# Reading an antibody interface with the flagellar protein FlgN

The starting design is an antibody Fv, with a heavy chain (HC) and a light chain (LC), modelled against the flagellar protein FlgN from Planctomycetota.

Target: MTASAKNKLAPMTQGVEALARLLDQLIARHEALHTVIADKLESMRRSDVPAMLEASAREAAMTDEILKLDQQRAAVATDLATRMQWPANVTVRIRALAARLEPAAAKKLIDRADVLREKMLAVARANRVVELVCKQMLQHMKAVFADLVHPDDSNRTYSAGGGVERPAGPQVFNTVV

Starting design: VH: EVQLVESGGGLVQPGGSLRLSCAASEFTFPYSYMSWVRQAPGKGLEWVSVISFLGFTSYADSVKGRFTISRDSSKNTLYLQMNSLRAEDTAVYYCARGVNRNAFHYWGQGTLVTVSS VL: DIQMTQPPSPLFASVGDRVTITCRASQSIGNILAWYQQKPGKAPKLLIYKASSLRSGVPSRFSGSGSETEFTLTISSLQPDDFATYYCQQYYLLPWTFGQGTKVEIK

Backbone model:
Amino acid sequence: MTASAKNKLAPMTQGVEALARLLDQLIARHEALHTVIADKLESMRRSDVPAMLEASAREAAMTDEILKLDQQRAAVATDLATRMQWPANVTVRIRALAARLEPAAAKKLIDRADVLREKMLAVARANRVVELVCKQMLQHMKAVFADLVHPDDSNRTYSAGGGVERPAGPQVFNTVV
Amino acid sequence: EVQLVESGGGLVQPGGSLRLSCAASEFTFPYSYMSWVRQAPGKGLEWVSVISFLGFTSYADSVKGRFTISRDSSKNTLYLQMNSLRAEDTAVYYCARGVNRNAFHYWGQGTLVTVSS
Amino acid sequence: DIQMTQPPSPLFASVGDRVTITCRASQSIGNILAWYQQKPGKAPKLLIYKASSLRSGVPSRFSGSGSETEFTLTISSLQPDDFATYYCQQYYLLPWTFGQGTKVEIK
Repeated sequence: MTASAKNKLAPMTQGVEALARLLDQLIARHEALHTVIADKLESMRRSDVPAMLEASAREAAMTDEILKLDQQRAAVATDLATRMQWPANVTVRIRALAARLEPAAAKKLIDRADVLREKMLAVARANRVVELVCKQMLQHMKAVFADLVHPDDSNRTYSAGGGVERPAGPQVFNTVV
Repeated sequence: EVQLVESGGGLVQPGGSLRLSCAASEFTFPYSYMSWVRQAPGKGLEWVSVISFLGFTSYADSVKGRFTISRDSSKNTLYLQMNSLRAEDTAVYYCARGVNRNAFHYWGQGTLVTVSS
Repeated sequence: DIQMTQPPSPLFASVGDRVTITCRASQSIGNILAWYQQKPGKAPKLLIYKASSLRSGVPSRFSGSGSETEFTLTISSLQPDDFATYYCQQYYLLPWTFGQGTKVEIK
């Protein structure tokens, strides 16, 4: 390798290593966030309000840290793209960067990007479960409120349209033990 | 507010050397692309050099091989080492800053370099 | 290198006029264009980036339009503070380049 070619390679190698380290950090933070969301869900299921508030505070802090790490990742990716003489209007994607790199460097980045994607999907799945539980709790609260205001609602539903509505099933007012 | 202050300008003979400095406030963003932009008396703006977040450098053809851009992150200072100066290098030299590969959002007030025998 | 061309200086105008300054790129640069204002003895000041995005704190009488190779800076109603030189600049590819400038002078 000529001295000129070696000099051009060193800043590129630094950029690839920095990007790989940032991807590793993002993987670890998404793993930790997934655990926090799982803790939040469990506290919701047992109605532990102090635990729910604590988990939500941890979730917010981890989300902020992830945003800061992603800003660093984007900055490093942009520097690599600038050195490759990419136009400023091109979105800098890891797979597109990897296509311009040596096979070992490309594999390093792609493997990490694939793992990160799976961790992000796991977080998204956990969030959807939390959302569903919140909706079920709200629907239950709406049904209990309807029972308290209108304990015998069957006559009103029949008169509204003449259509058949499911009878309001037995409404158990759940008293905490 | 971000503040950029250039220094090190002055009178120098052709073939001489000069080092410009640009002090940035501690509120400088860590993802800055720092540039030197010059303006000859009565003329337009000419981009001279850039240093990126990771230290990648690029130069205008008119200054390649003669000028070197560098930074000292511990001092929040950008430098331009100018060697083999020519009369056509006479200009006000501005320090300018963009976030990532964006436009120059911040400018210093400039420092005058005069190359004359 | 991408050459940026502005019309010859000066452009004469009166307070209240609609002023239009053009800029042409030697190749397509998408919308990756900035406009700067400069007054004598002062540093340049960013007005517009991405061809049409107004920098915070810049008066709304300034607007930018265009894409690819043809760009326009418009001052809808010229004010006394707007007599200055205006530069376009591409930041699409290195080396970054400026137009020659268009000086707006009192008629």

Numbering runs sequentially along each chain and follows no antibody scheme. All structures and binding changes here are computed, and none is measured in the lab.

The HC lies along a target helix. HC Tyr31, Phe53 and Phe56 rest on its surface, while HC Tyr33, Ser52 and the Leu54 backbone hydrogen-bond to target Asp79. HC Arg101 reaches from this helix to the following loop, where LC Ile32, Tyr92 and Leu93 meet target residues Pro87 to Asn89.

Each mutant is built on the working design, the best so far, and compared with it.

## HC Phe56Tyr

What does adding a hydroxyl to this CDR-H2 ring do?

Prediction: Predicted binding is essentially unchanged. Phenylalanine lies against target Arg83, and tyrosine keeps that contact and also touches Thr82. The hydroxyl finds no steady hydrogen bond, so the shared ring probably does the work. Phe56 stays.

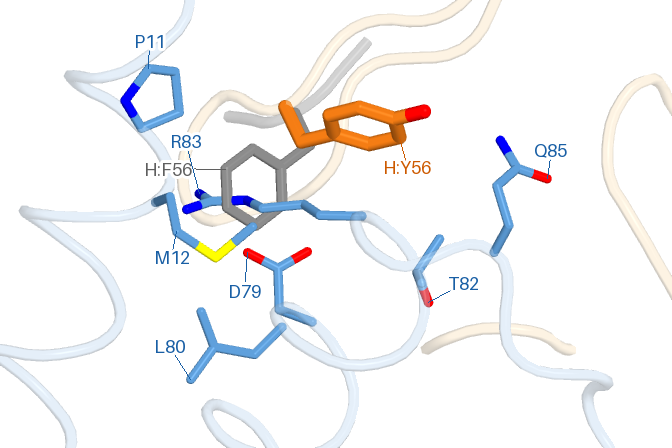
HC Phe56Tyr near target Asp79, Thr82 and Arg83, with the old side chain gray, the new one orange and target residues blue. These views use one predicted model apiece and draw its polar contacts as dashes; only those that persist from model to model count as bonds in the text.

## HC Tyr31Asp

How does a small acid compare with an aromatic ring in CDR-H1?

Prediction: The mutant is predicted to bind more weakly. Tyrosine covers target Gln72 and Ala75, whereas aspartate makes no lasting contact. It seems too short and polar for this patch, and is not kept.

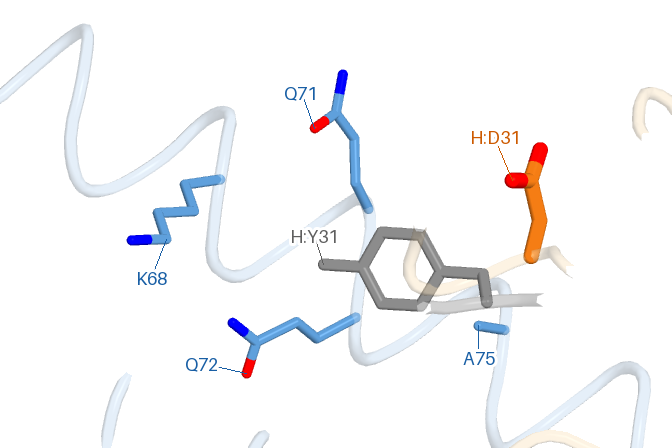
HC Tyr31Asp beside target Gln71, Gln72 and Ala75.

## HC Phe53Arg

What happens when this CDR-H2 ring becomes a long cation?

Prediction: The substitution is strongly disfavored by the calculation and is dropped. Phenylalanine sits on target Val76, but with arginine the complex cannot be placed reliably. A charged group is plausibly a poor match for this nonpolar spot, even with Asp79 nearby.

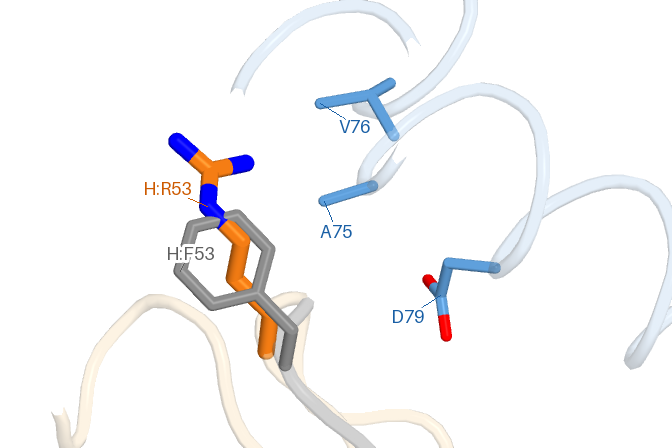
HC Phe53Arg with target Ala75, Val76 and Asp79.

## HC Arg101Asn

How does a short amide fare at this CDR-H3 position?

Prediction: It is predicted to destabilize the complex greatly. Arginine lies across target Thr78, Thr82 and Ala88 and hydrogen-bonds to the Trp86 backbone. The mutant has no dependable binding mode, perhaps because asparagine cannot span helix and loop. Arg101 stays.

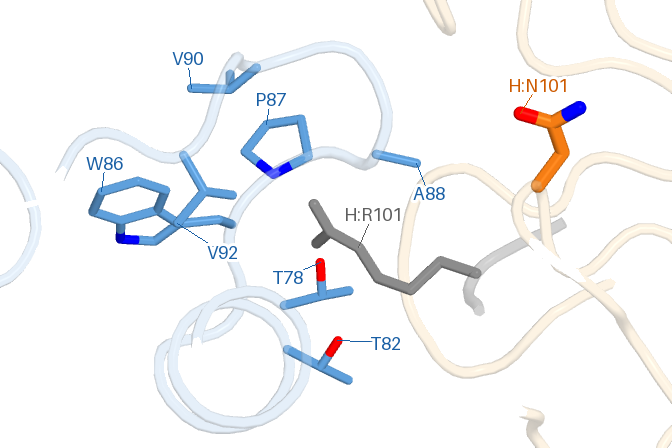
HC Arg101Asn, laid onto the earlier design's pose, with target Thr78, Thr82, Trp86 and Ala88.

## HC Asn100Gln

What follows from lengthening the neighboring amide by one carbon?

Prediction: This mutant is predicted to bind more tightly. Asparagine only grazes target Ala75, while glutamine settles against Ala75 and Thr78 and hydrogen-bonds to Thr78. The extra methylene appears to bring the amide within reach of the helix. Gln100 joins the working design.

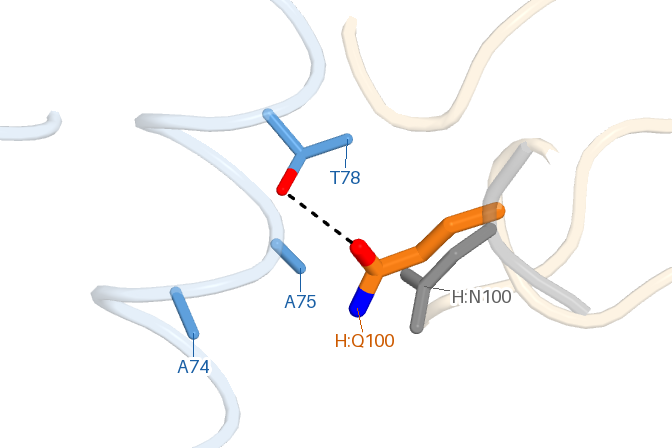
HC Asn100Gln near target Ala74, Ala75 and Thr78.

## HC Arg101Tyr

What if position 101 carries a large aromatic side chain?

Prediction: Predicted binding is sharply reduced. Arginine now hydrogen-bonds to target Thr82 as well as the Trp86 backbone, and the tyrosine mutant yields no trustworthy placement. Taken with asparagine, this suggests that the site needs arginine's flexible reach and multiple hydrogen-bond donors, so Arg101 remains.

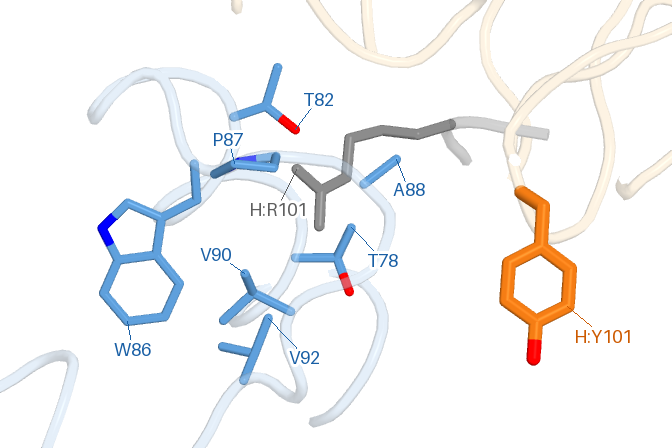
HC Arg101Tyr, overlaid on the earlier design's pose, with target Thr78, Thr82, Trp86 and Ala88.

## LC Gly30Pro

What is the effect of stiffening CDR-L1?

Prediction: Proline is predicted to be harmful and is not kept. Glycine's faint contact with target Asn89 disappears, as does the contact between HC Gln100 and target Ala75. Proline's restricted backbone may shift how the antibody sits.

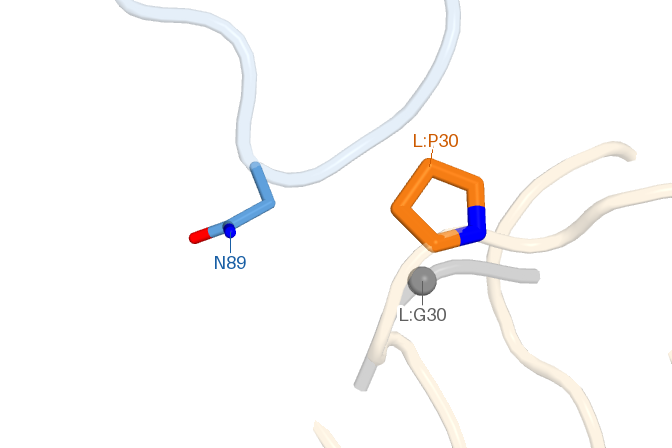
LC Gly30Pro beside target Asn89.

## HC Val99Pro

What does proline do in CDR-H3?

Prediction: The calculation favors it, and it enters the working design. Neither valine nor proline steadily touches the target, but hydrogen bonds rearrange elsewhere. HC Gln100 trades target Thr78 for the Ala75 backbone, HC Arg101 trades Thr82 for the Pro87 backbone, and the HC Phe53 backbone gains a bond to Asp79. HC Phe56 also loses a contact with Thr82. Proline may act indirectly, shaping the loop that presents Gln100 and Arg101.

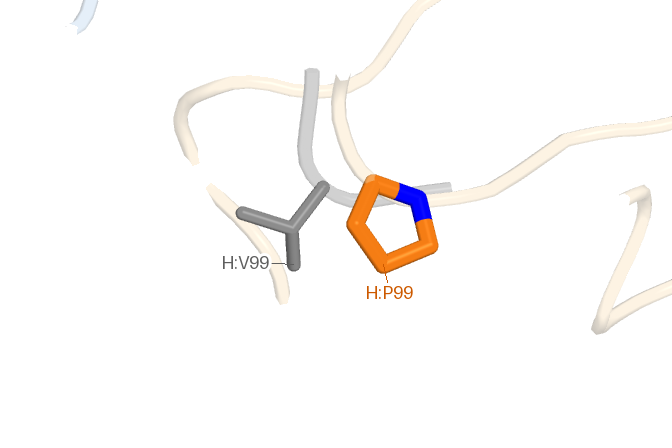
HC Val99Pro, with no target residue close enough to be drawn.

## HC Gly55Phe, HC Phe56Tyr and LC Tyr92Ile

How do two substitutions in CDR-H2 combine with one in CDR-L3?

Prediction: The mutant is predicted to bind far more weakly and is discarded. Beforehand, HC Gly55 has no steady contact, HC Phe56 lies on target Arg83, and LC Tyr92 covers Pro87 and Asn89 with a backbone hydrogen bond to Ala88. Afterward, the model finds no reliable arrangement. Phe56Tyr alone was neutral earlier, which casts suspicion on the other two without separating them.

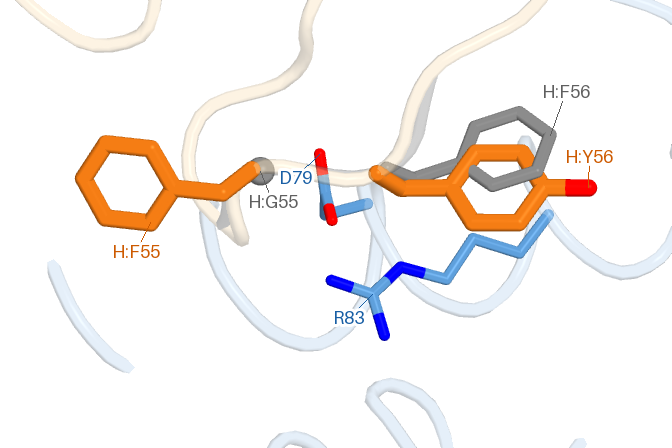
HC Gly55Phe and Phe56Tyr, laid onto the earlier design's pose, with target Asp79 and Arg83.

## HC Ser52Tyr, LC Tyr92Leu and LC Leu93Val

What comes of enlarging one CDR-H2 residue while shrinking two in CDR-L3?

Prediction: The combination is predicted to destabilize the complex, so none of it is kept. Both LC positions retain their contacts with the target loop. HC Tyr52 touches target Thr82 but lacks serine's hydrogen bond to Asp79, and HC Tyr33 loses its hold on both residues. HC Phe53 and Phe56 gain contacts with Val76 and Thr82, respectively. Crowding at position 52 is a plausible cause, though it is not tested alone.

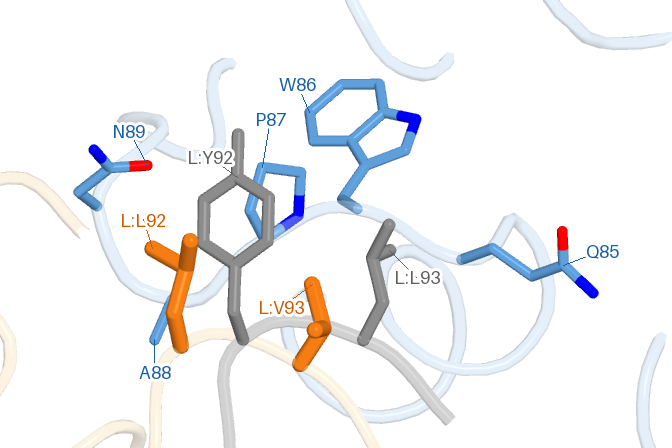
LC Tyr92Leu and Leu93Val with target Pro87, Ala88 and Asn89.

## HC Tyr33Asp

How does an acid fare at this CDR-H1 position?

Prediction: Predicted binding stays about the same. Tyrosine's hydrogen bonds to target Asp79 and Thr82 are lost, and aspartate puts a like charge near Asp79. HC Phe56 picks up Thr82, but the contacts do not really explain the tolerance. Tyr33 stays.

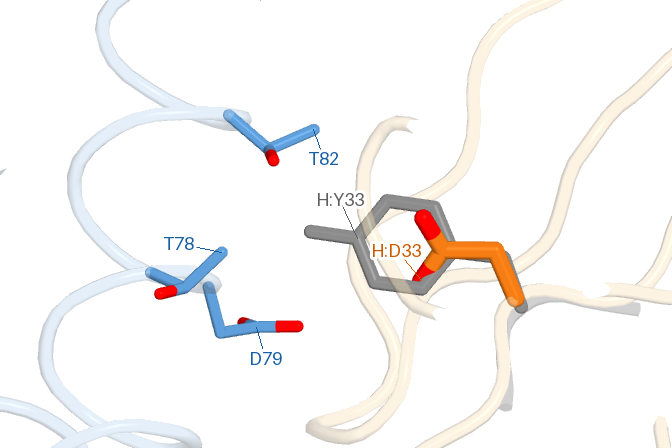
HC Tyr33Asp near target Thr78, Asp79 and Thr82.

## HC Tyr31Phe

What does removing this ring's hydroxyl do?

Prediction: It is predicted to be harmless, with no clear gain. Phenylalanine keeps target Gln72 and Ala75 and adds Gln71. Together with the aspartate result, this points to the ring as the useful part. The working design is unchanged.

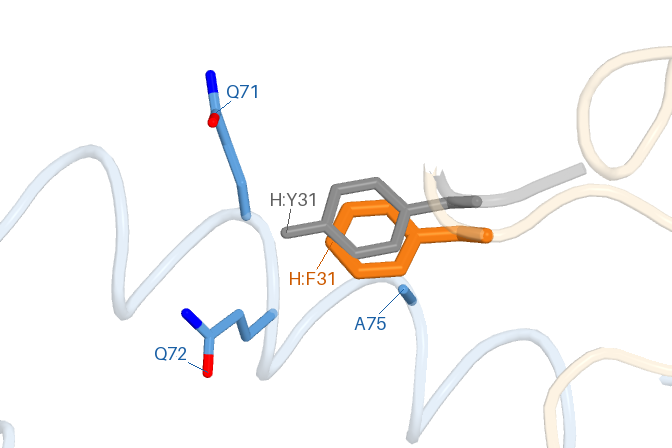
HC Tyr31Phe with target Gln71, Gln72 and Ala75.

## HC Tyr31Phe, Leu54Ile and Ser58Phe

What happens when that substitution accompanies two in CDR-H2?

Prediction: Predicted binding is improved, and all three are carried forward. HC Phe31 again adds target Gln71. HC Ile54 keeps leucine's contacts with Val76 and Asp79 and forms a backbone hydrogen bond to Asp79. HC Phe58 lies on Thr82 and Arg83, where serine had no lasting contact. Since Tyr31Phe alone is neutral, the gain probably involves position 54, position 58 or both.

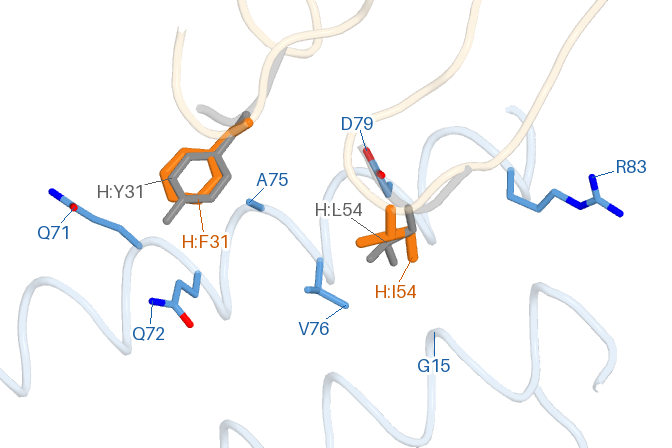
HC Tyr31Phe and Leu54Ile with target Gln71, Gln72, Ala75, Val76 and Asp79.

## LC Leu93Val

How does this smaller CDR-L3 side chain behave alone?

Prediction: The calculation shows no real preference. Leucine and valine both rest on target Pro87, so either nonpolar group seems sufficient. Leu93 stays.

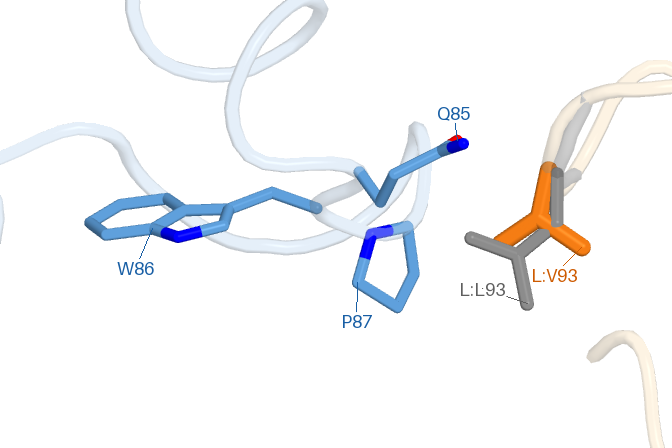
LC Leu93Val beside target Gln85, Trp86 and Pro87.

## HC Phe53Asp

What does a negative charge do at position 53?

Prediction: It is predicted to be very harmful and is dropped. Phenylalanine now lies on target Ala75, its backbone bonded to Asp79, while aspartate holds neither. HC Tyr33 and Ile54 also lose contacts with Asp79, and HC Phe56 leaves Met12, though LC Leu93 gains Gln85. With both charges disfavored, the position appears to need a nonpolar surface.

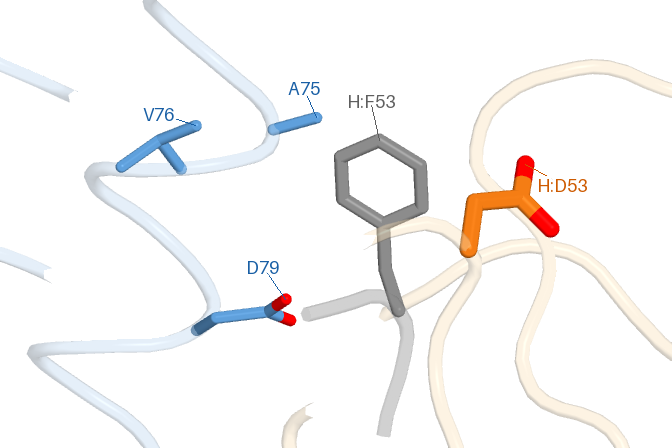
HC Phe53Asp with target Ala75, Val76 and Asp79.

## What FlgN wants from a binder

The best design carries HC Tyr31Phe, Leu54Ile, Ser58Phe, Val99Pro and Asn100Gln. It is predicted to bind much more tightly than the start, with a confidently modelled interface.

Final design: VH: EVQLVESGGGLVQPGGSLRLSCAASEFTFPFSYMSWVRQAPGKGLEWVSVISFIGFTFYADSVKGRFTISRDSSKNTLYLQMNSLRAEDTAVYYCARGPQRNAFHYWGQGTLVTVSS VL: DIQMTQPPSPLFASVGDRVTITCRASQSIGNILAWYQQKPGKAPKLLIYKASSLRSGVPSRFSGSGSETEFTLTISSLQPDDFATYYCQQYYLLPWTFGQGTKVEIK

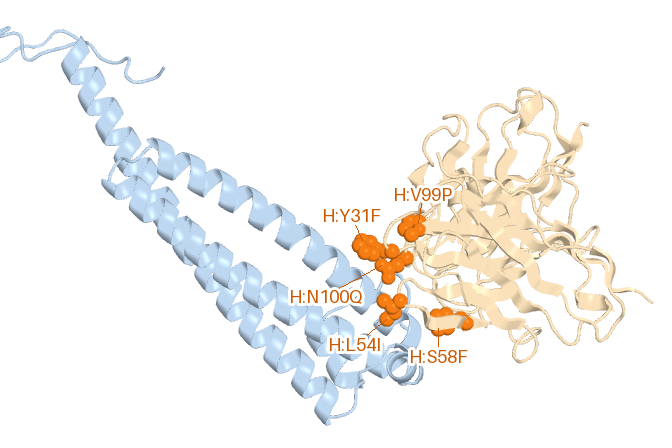
The final complex, with the target pale blue, the binder pale orange and side chains that differ from the start as orange spheres.

The predictions favor nonpolar cover along the target helix: rings at HC 31, 53 and 56, with Ile54 and Phe58 favored as part of a combination. Target Asp79 is the polar hub, accepting hydrogen bonds from HC Tyr33, Ser52, Gln100 and the backbones of residues 53 and 54, although Tyr33 appears replaceable.

In CDR-H3, they favor proline at 99, glutamine at 100 and arginine at 101, which bonds to the backbone of target Pro87, Ala88 and Val90. LC Ile32, Tyr92 and Leu93 cover the same target loop, with leucine or valine serving at 93.

The calculations argue most strongly against charge at HC 53 and against asparagine or tyrosine at HC 101. They also disfavor aspartate at HC 31 and proline at LC 30. Bulk at HC 52 or 55 and replacement of LC Tyr92 remain suspect, but are tested only in combinations.